The target, the KEOPS complex Pcc1-like subunit from Methanococcales: MNCKNISNLPKFDLELVFENPKKAEIIFNSVFLEHSDSQIKSKCEMSLDNCVIKIVCVSDELSILKASIYSYLRWINVAEGIYKLTENE

The starting binder, a nanobody (VHH) of 119 residues: EVQLVESGGGVVQPGGSLRLSCAASGFKVRYNRMSWVRQAPGKGPEWVSSIRPVLGKTMYADSVKGRFTISRDNSKNTLYLQMNSLRPEDTALYYCAKDNLLGDYADRSSQGTLVTVSS

The site spanned a helical surface of the target, bearing Glu25, Phe28, Asn29 and Phe32, and strands bearing Asp13, Glu15, Lys43 to Asp49, Lys54 and Val56 to Val58, with Asn50 in a loop. In the starting complex, binder Tyr31 hydrogen-bonded to target Glu25, rested against target Phe28 and paired backbone to backbone with target Leu48.

All structures and effects on binding were computed, not measured. Numbering is sequential along each chain and follows no antibody scheme. Target residues are labelled as such, and all others belong to the binder. Each candidate was made from, and compared with, the best design so far (the incumbent).

The first candidate was Phe27Arg/Leu55Glu. Phe27 had grazed target Asp49, and Leu55 had packed against target Phe32. Computed binding went down, and the starting design remained the incumbent. The candidate could not be placed reliably on the target. A carboxylate is probably a poor substitute for leucine beside an aromatic ring, but the two edits were not separated.

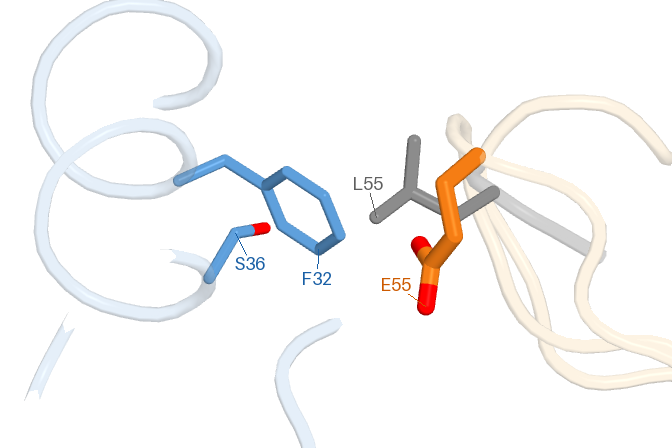
Leu55Glu near target Phe32 and Ser36, with the old side chain in gray, the new one in orange and target residues in blue. Each close-up shows one of several predicted models, with close polar atoms joined by dashes; the text goes by what most predictions agree on, which may be fewer bonds.

Asn100His/Asp104Gly changed two residues that had no consistent contact with the target. Predicted affinity increased, and this candidate became the incumbent. His100 lightly touched target Lys11, Asp13 and Val56, while Gly104 made no steady contact. Arg52 gained a hydrogen bond to the backbone of target Cys44 and packing against target Glu45, and Leu101 reached target Ile55. Removing a negative charge near an acidic surface, or letting the loop resettle, may have helped, though neither edit could be credited alone.

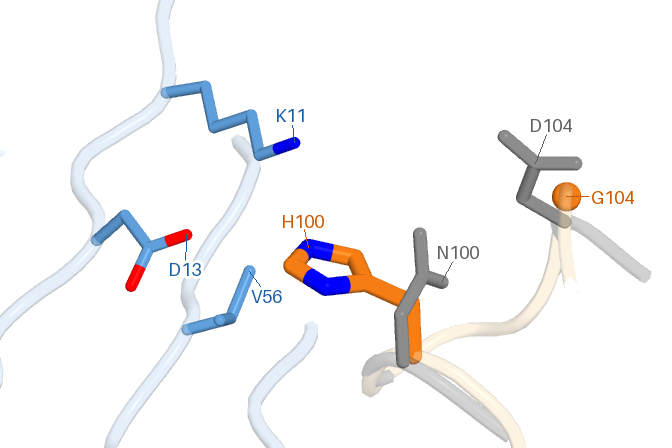
Asn100His/Asp104Gly with target Lys11, Asp13 and Val56.

In Pro53Glu/Asp107Ile, the proline had lain against target Glu45 and the aspartate had just reached target Lys54. The pair was computed to be strongly unfavorable and was dropped. No dependable pose emerged. Repulsion between Glu53 and target Glu45 was a plausible cause, as was the loss of proline's constraint on the loop, but Ile107 may also have contributed.

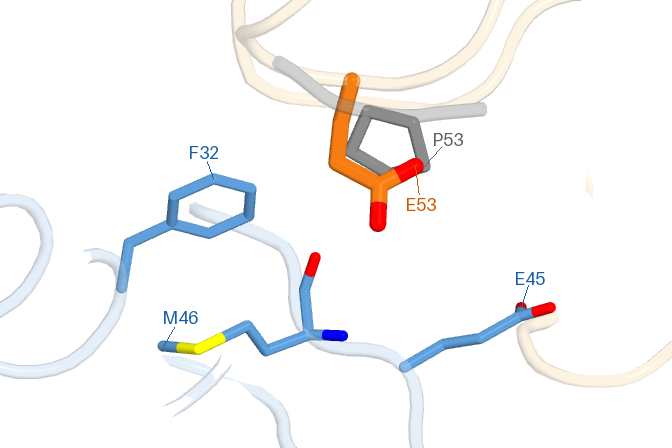
Pro53Glu with target Phe32, Glu45 and Met46.

Gly26His/Pro53Ser replaced a glycine in marginal contact with target Asp49, along with the same proline against target Glu45. By the model, this candidate was less likely to bind, and the incumbent stood. His26 kept the marginal contact, and Ser53 hydrogen-bonded to the backbone of target Met46. That new bond brought no net gain. Both substitutions at position 53 were consistent with a preference for proline's rigidity, although each came with a second edit.

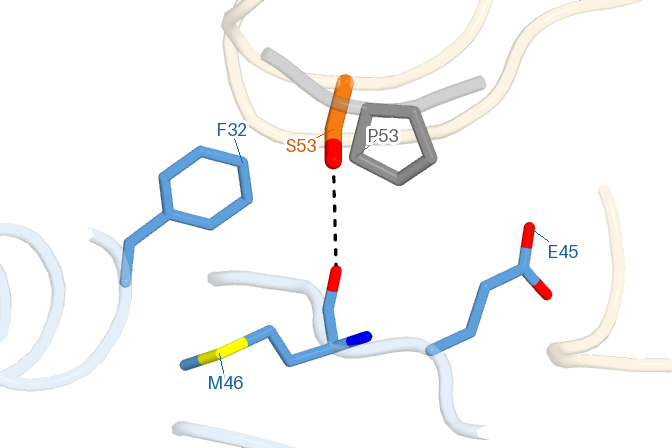
Pro53Ser with target Phe32, Glu45 and Met46.

Leu101Pro altered a residue that lay across target Glu45, Met46, Ser47, Lys54, Ile55 and Val56. Computed binding went up sharply, and the edit was carried forward. Pro101 covered a smaller patch, at target Glu45, Lys54 and Val56. Around it, Arg33 packed against target Glu45 as Arg52 ceased to do so, His100 settled against target Asp13, and Asp107 formed a salt bridge with target Lys54. Proline restricts the backbone and probably held the loop in a shape that brought its neighbors into contact.

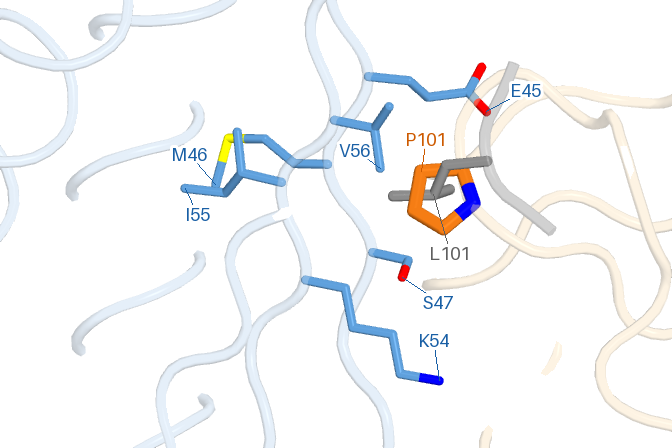
Leu101Pro with target Glu45, Met46, Ser47, Lys54, Ile55 and Val56.

Asn32Tyr/Leu55Trp exchanged an asparagine hydrogen-bonded to the backbone of target Leu48 and the leucine on target Phe32. Predicted affinity decreased greatly, and neither edit was kept. The binding mode became uncertain. Either large ring may have crowded the interface, and tyrosine was unlikely to reproduce the short amide's hydrogen bond.

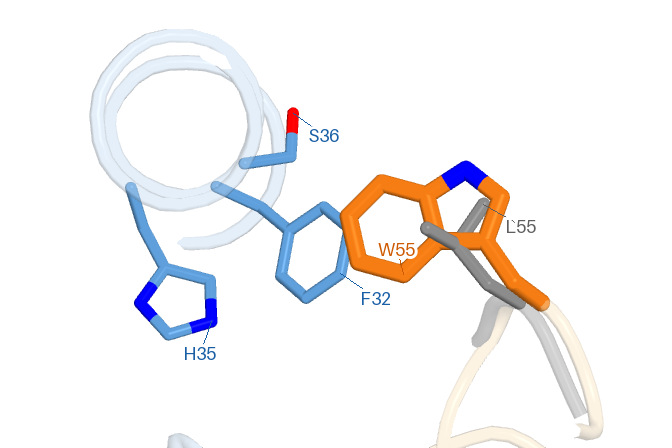
Leu55Trp, laid onto the incumbent's pose, with target Phe32, His35 and Ser36.

Next came Arg33Asn/His100Val. Arg33 had packed against target Glu45 and formed a salt bridge with it, while His100 had both touched and hydrogen-bonded to target Asp13. The model rated this candidate far less likely to bind, and it was set aside. It had no reliable pose to inspect, but asparagine lacks arginine's charge and reach and a valine side chain cannot hydrogen-bond, so both interactions were probably lost.

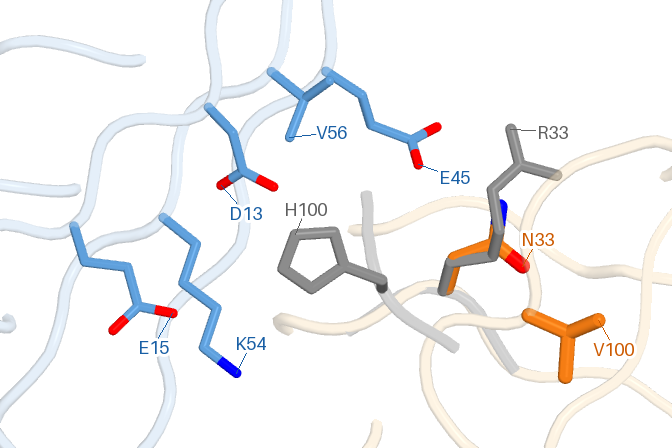
Arg33Asn/His100Val, laid onto the incumbent's pose, with target Asp13, Glu15, Glu45, Lys54 and Val56.

Phe27Gln/Arg33Asn changed a phenylalanine that skimmed target Asp49 and Asn50, together with the same arginine paired with target Glu45. Computed binding went down steeply, leaving the incumbent in place. Again the complex could not be modelled with confidence. The edit shared with the previous candidate pointed to Arg33 as important, although it was never changed alone.

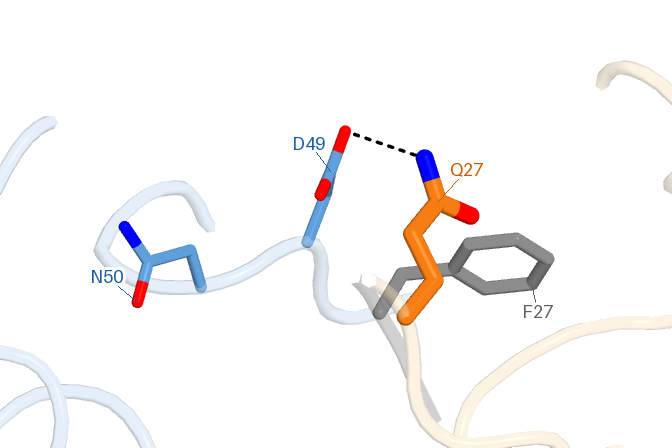
Phe27Gln with target Asp49 and Asn50.

Asp107Tyr replaced the salt-bridge partner of target Lys54. The edit was computed to be unfavorable and was not retained. Tyr107 found no stable contact, and His100 no longer packed against target Asp13. The charge pair seemed to help seat the loop on the target's strands.

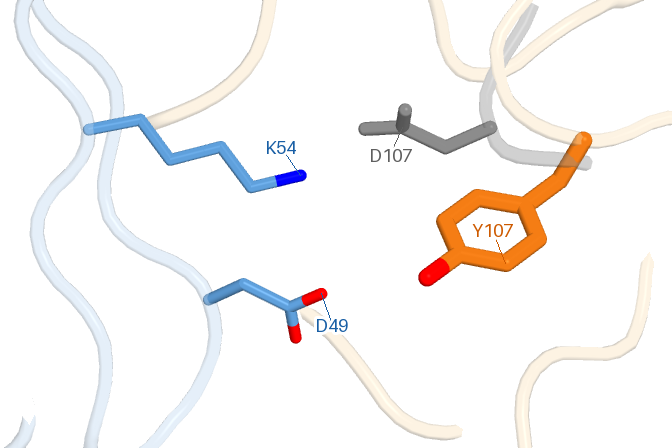
Asp107Tyr with target Asp49 and Lys54.

In Arg52Ser/His100Lys, the arginine had formed a salt bridge with target Glu45 and a hydrogen bond to the backbone of target Cys44, and the histidine had engaged target Asp13. A large decrease in predicted affinity followed, so the incumbent was kept. Ser52 scarcely reached target Glu45, Lys100 had no steady partner, and packing was lost between Arg33 and target Glu45 and between Leu102 and target Cys44. Serine was probably too short, and a positive charge alone did not appear to replace histidine's fit.

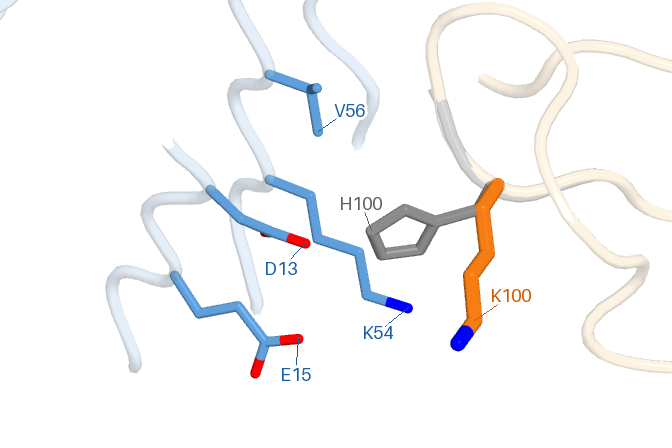
His100Lys with target Asp13, Glu15, Lys54 and Val56.

Val54Ile added one carbon to a side chain resting on target Phe28 and Phe32. Computed binding went down markedly, and valine stayed. Ile54 packed against the same two rings, so the contacts did not explain the result. A tight steric limit was one possibility.

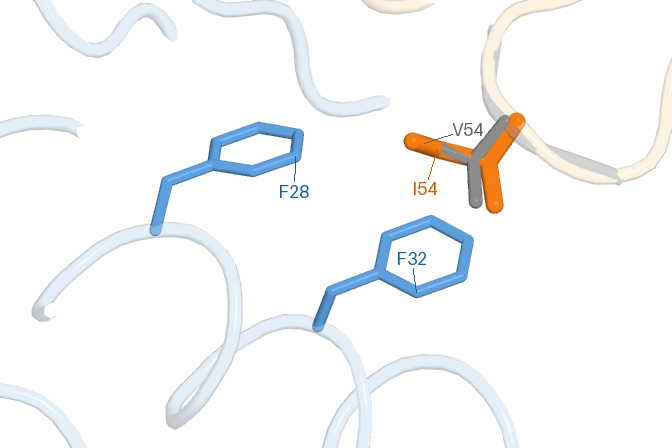
Val54Ile with target Phe28 and Phe32.

Val54Glu placed an acid at the same position beside target Phe28 and Phe32. This candidate was much less likely to bind, by the model, and was discarded. Glu54 kept contact with target Phe32 but not target Phe28, and Tyr31 lost a hydrogen bond to target Asn29. Together, the two variants suggested that this aromatic patch needed a side chain both small and nonpolar.

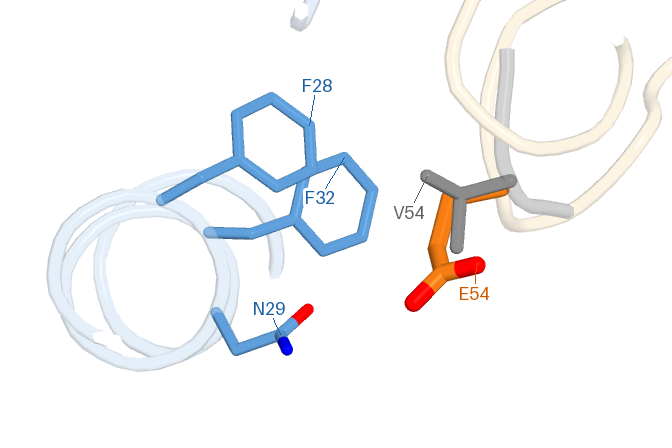
Val54Glu with target Phe28, Asn29 and Phe32.

Lys98Tyr changed a residue that formed a salt bridge with target Asp49 but also sat near the like charge of target Lys54. Predicted affinity decreased substantially, and lysine was retained. Tyr98 only brushed target Asp49. Also lost were the Lys28 salt bridge to target Glu25, the Tyr31 bond to target Asn29 and the packing of His100 against target Asp13. These losses apparently outweighed both the relief of repulsion and new contacts from Arg52 to target Glu45 and the backbone of target Lys41.

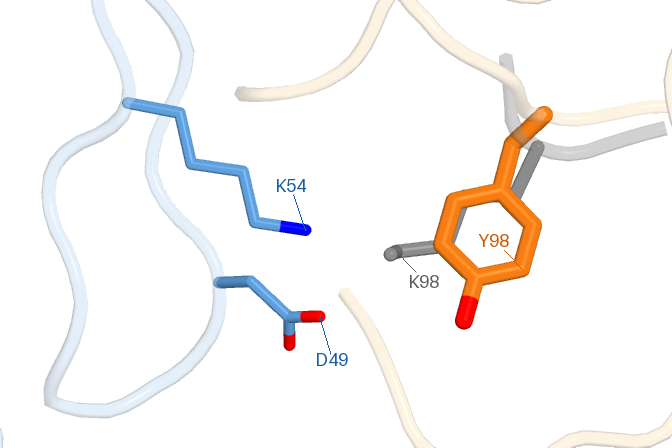
Lys98Tyr with target Asp49 and Lys54.

Tyr105Phe removed the hydroxyl from a residue in glancing contact with target Asp13. It was computed to be highly unfavorable and was not adopted. Phe105 made no persistent contact. The hydroxyl may have supported the loop's conformation, but so small a change in contacts did not account for the size of the effect.

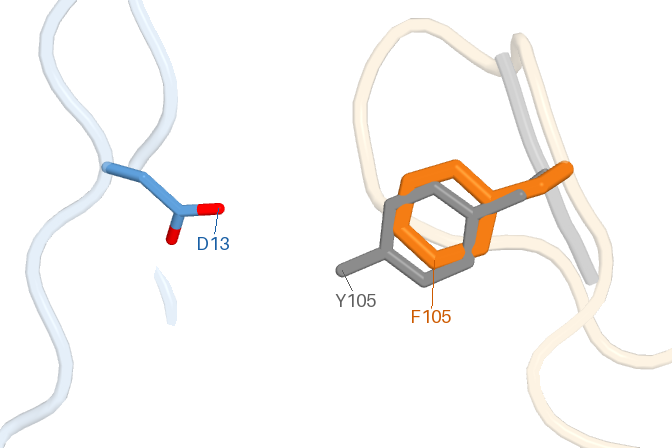
Tyr105Phe with target Asp13.

Arg33Tyr/Leu102His altered two partners of target Glu45. Arg33 had formed a salt bridge to it, while Leu102 had hydrogen-bonded to it through the binder backbone and packed along target Lys43, Cys44, Glu45, Val56 and Cys57. Computed binding went far down, and the incumbent held. No trustworthy pose was obtained. Loss of the charge pair, a polar ring in leucine's place, or both could have been responsible.

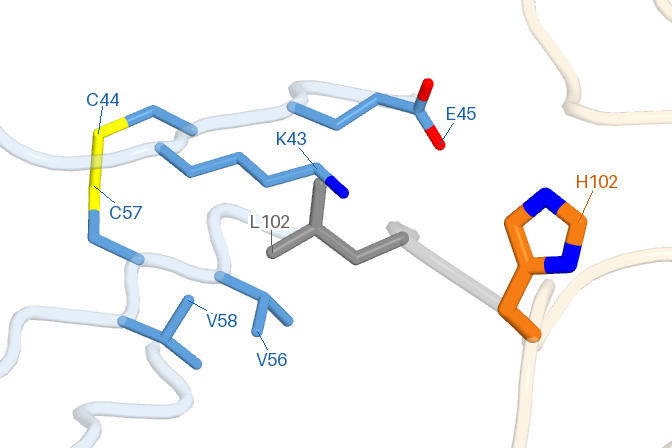
Leu102His, laid onto the incumbent's pose, with target Lys43, Cys44, Glu45, Val56, Cys57 and Val58.

His100Ala removed the ring that lay against target Asp13 and hydrogen-bonded to it. Predicted affinity decreased, and histidine was kept. Ala100 had only a faint contact with target Glu45. This single edit supported a contribution from the histidine itself, probably through its fit to target Asp13, in line with the paired valine and lysine edits.

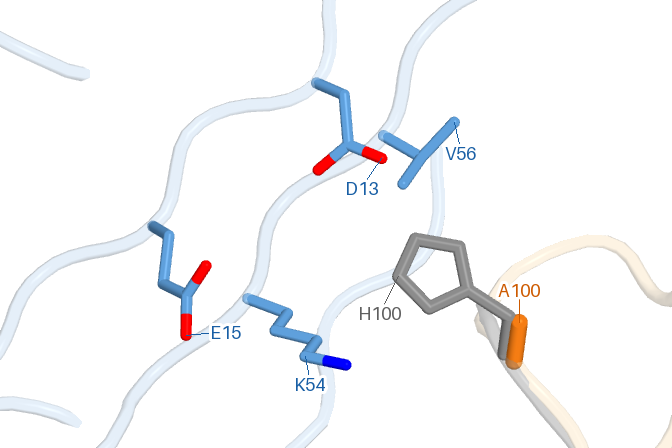
His100Ala with target Asp13, Glu15, Lys54 and Val56.

The best design of the series carried Asn100His/Leu101Pro/Asp104Gly. Its computed binding ranked far above that of the start, and its interface was predicted with moderate confidence.

Its sequence: EVQLVESGGGVVQPGGSLRLSCAASGFKVRYNRMSWVRQAPGKGPEWVSSIRPVLGKTMYADSVKGRFTISRDNSKNTLYLQMNSLRPEDTALYYCAKDHPLGGYADRSSQGTLVTVSS

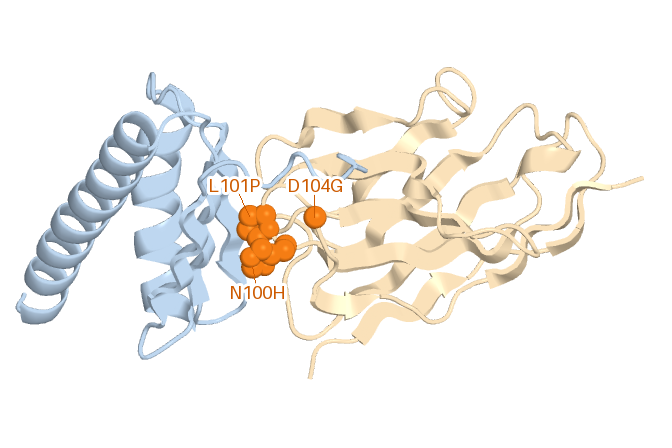
The final complex, with the target in pale blue, the binder in pale orange and side chains that differ from the start as orange spheres.

Overall, the predictions favored a binder that met the acids on the target's strands with well-placed partners: Arg33 and Arg52 for target Glu45, Lys98 for target Asp49, and His100 for target Asp13. Target Lys54 in turn called for an acid at position 107. Rigid Pro101 and aliphatic Leu102 covered the strands, in a loop that also held Gly104 and Tyr105, and Pro53 rested on target Glu45. On the helical side, the favored design set small, nonpolar Val54 against target Phe28 and Phe32, Leu55 against target Phe32, and Lys28 and Tyr31 against target Glu25, with Tyr31 and Asn32 also bonding to the backbone of target Leu48.

Single edits argued most directly against added bulk or negative charge at position 54, tyrosine in place of the charges at 98 or 107, truncation of His100 and removal of the Tyr105 hydroxyl. With less certainty, because the edits came in pairs, the predictions also disfavored acids at 53 or 55, large rings at 32 or 55, histidine at 102 and loss of either arginine facing target Glu45.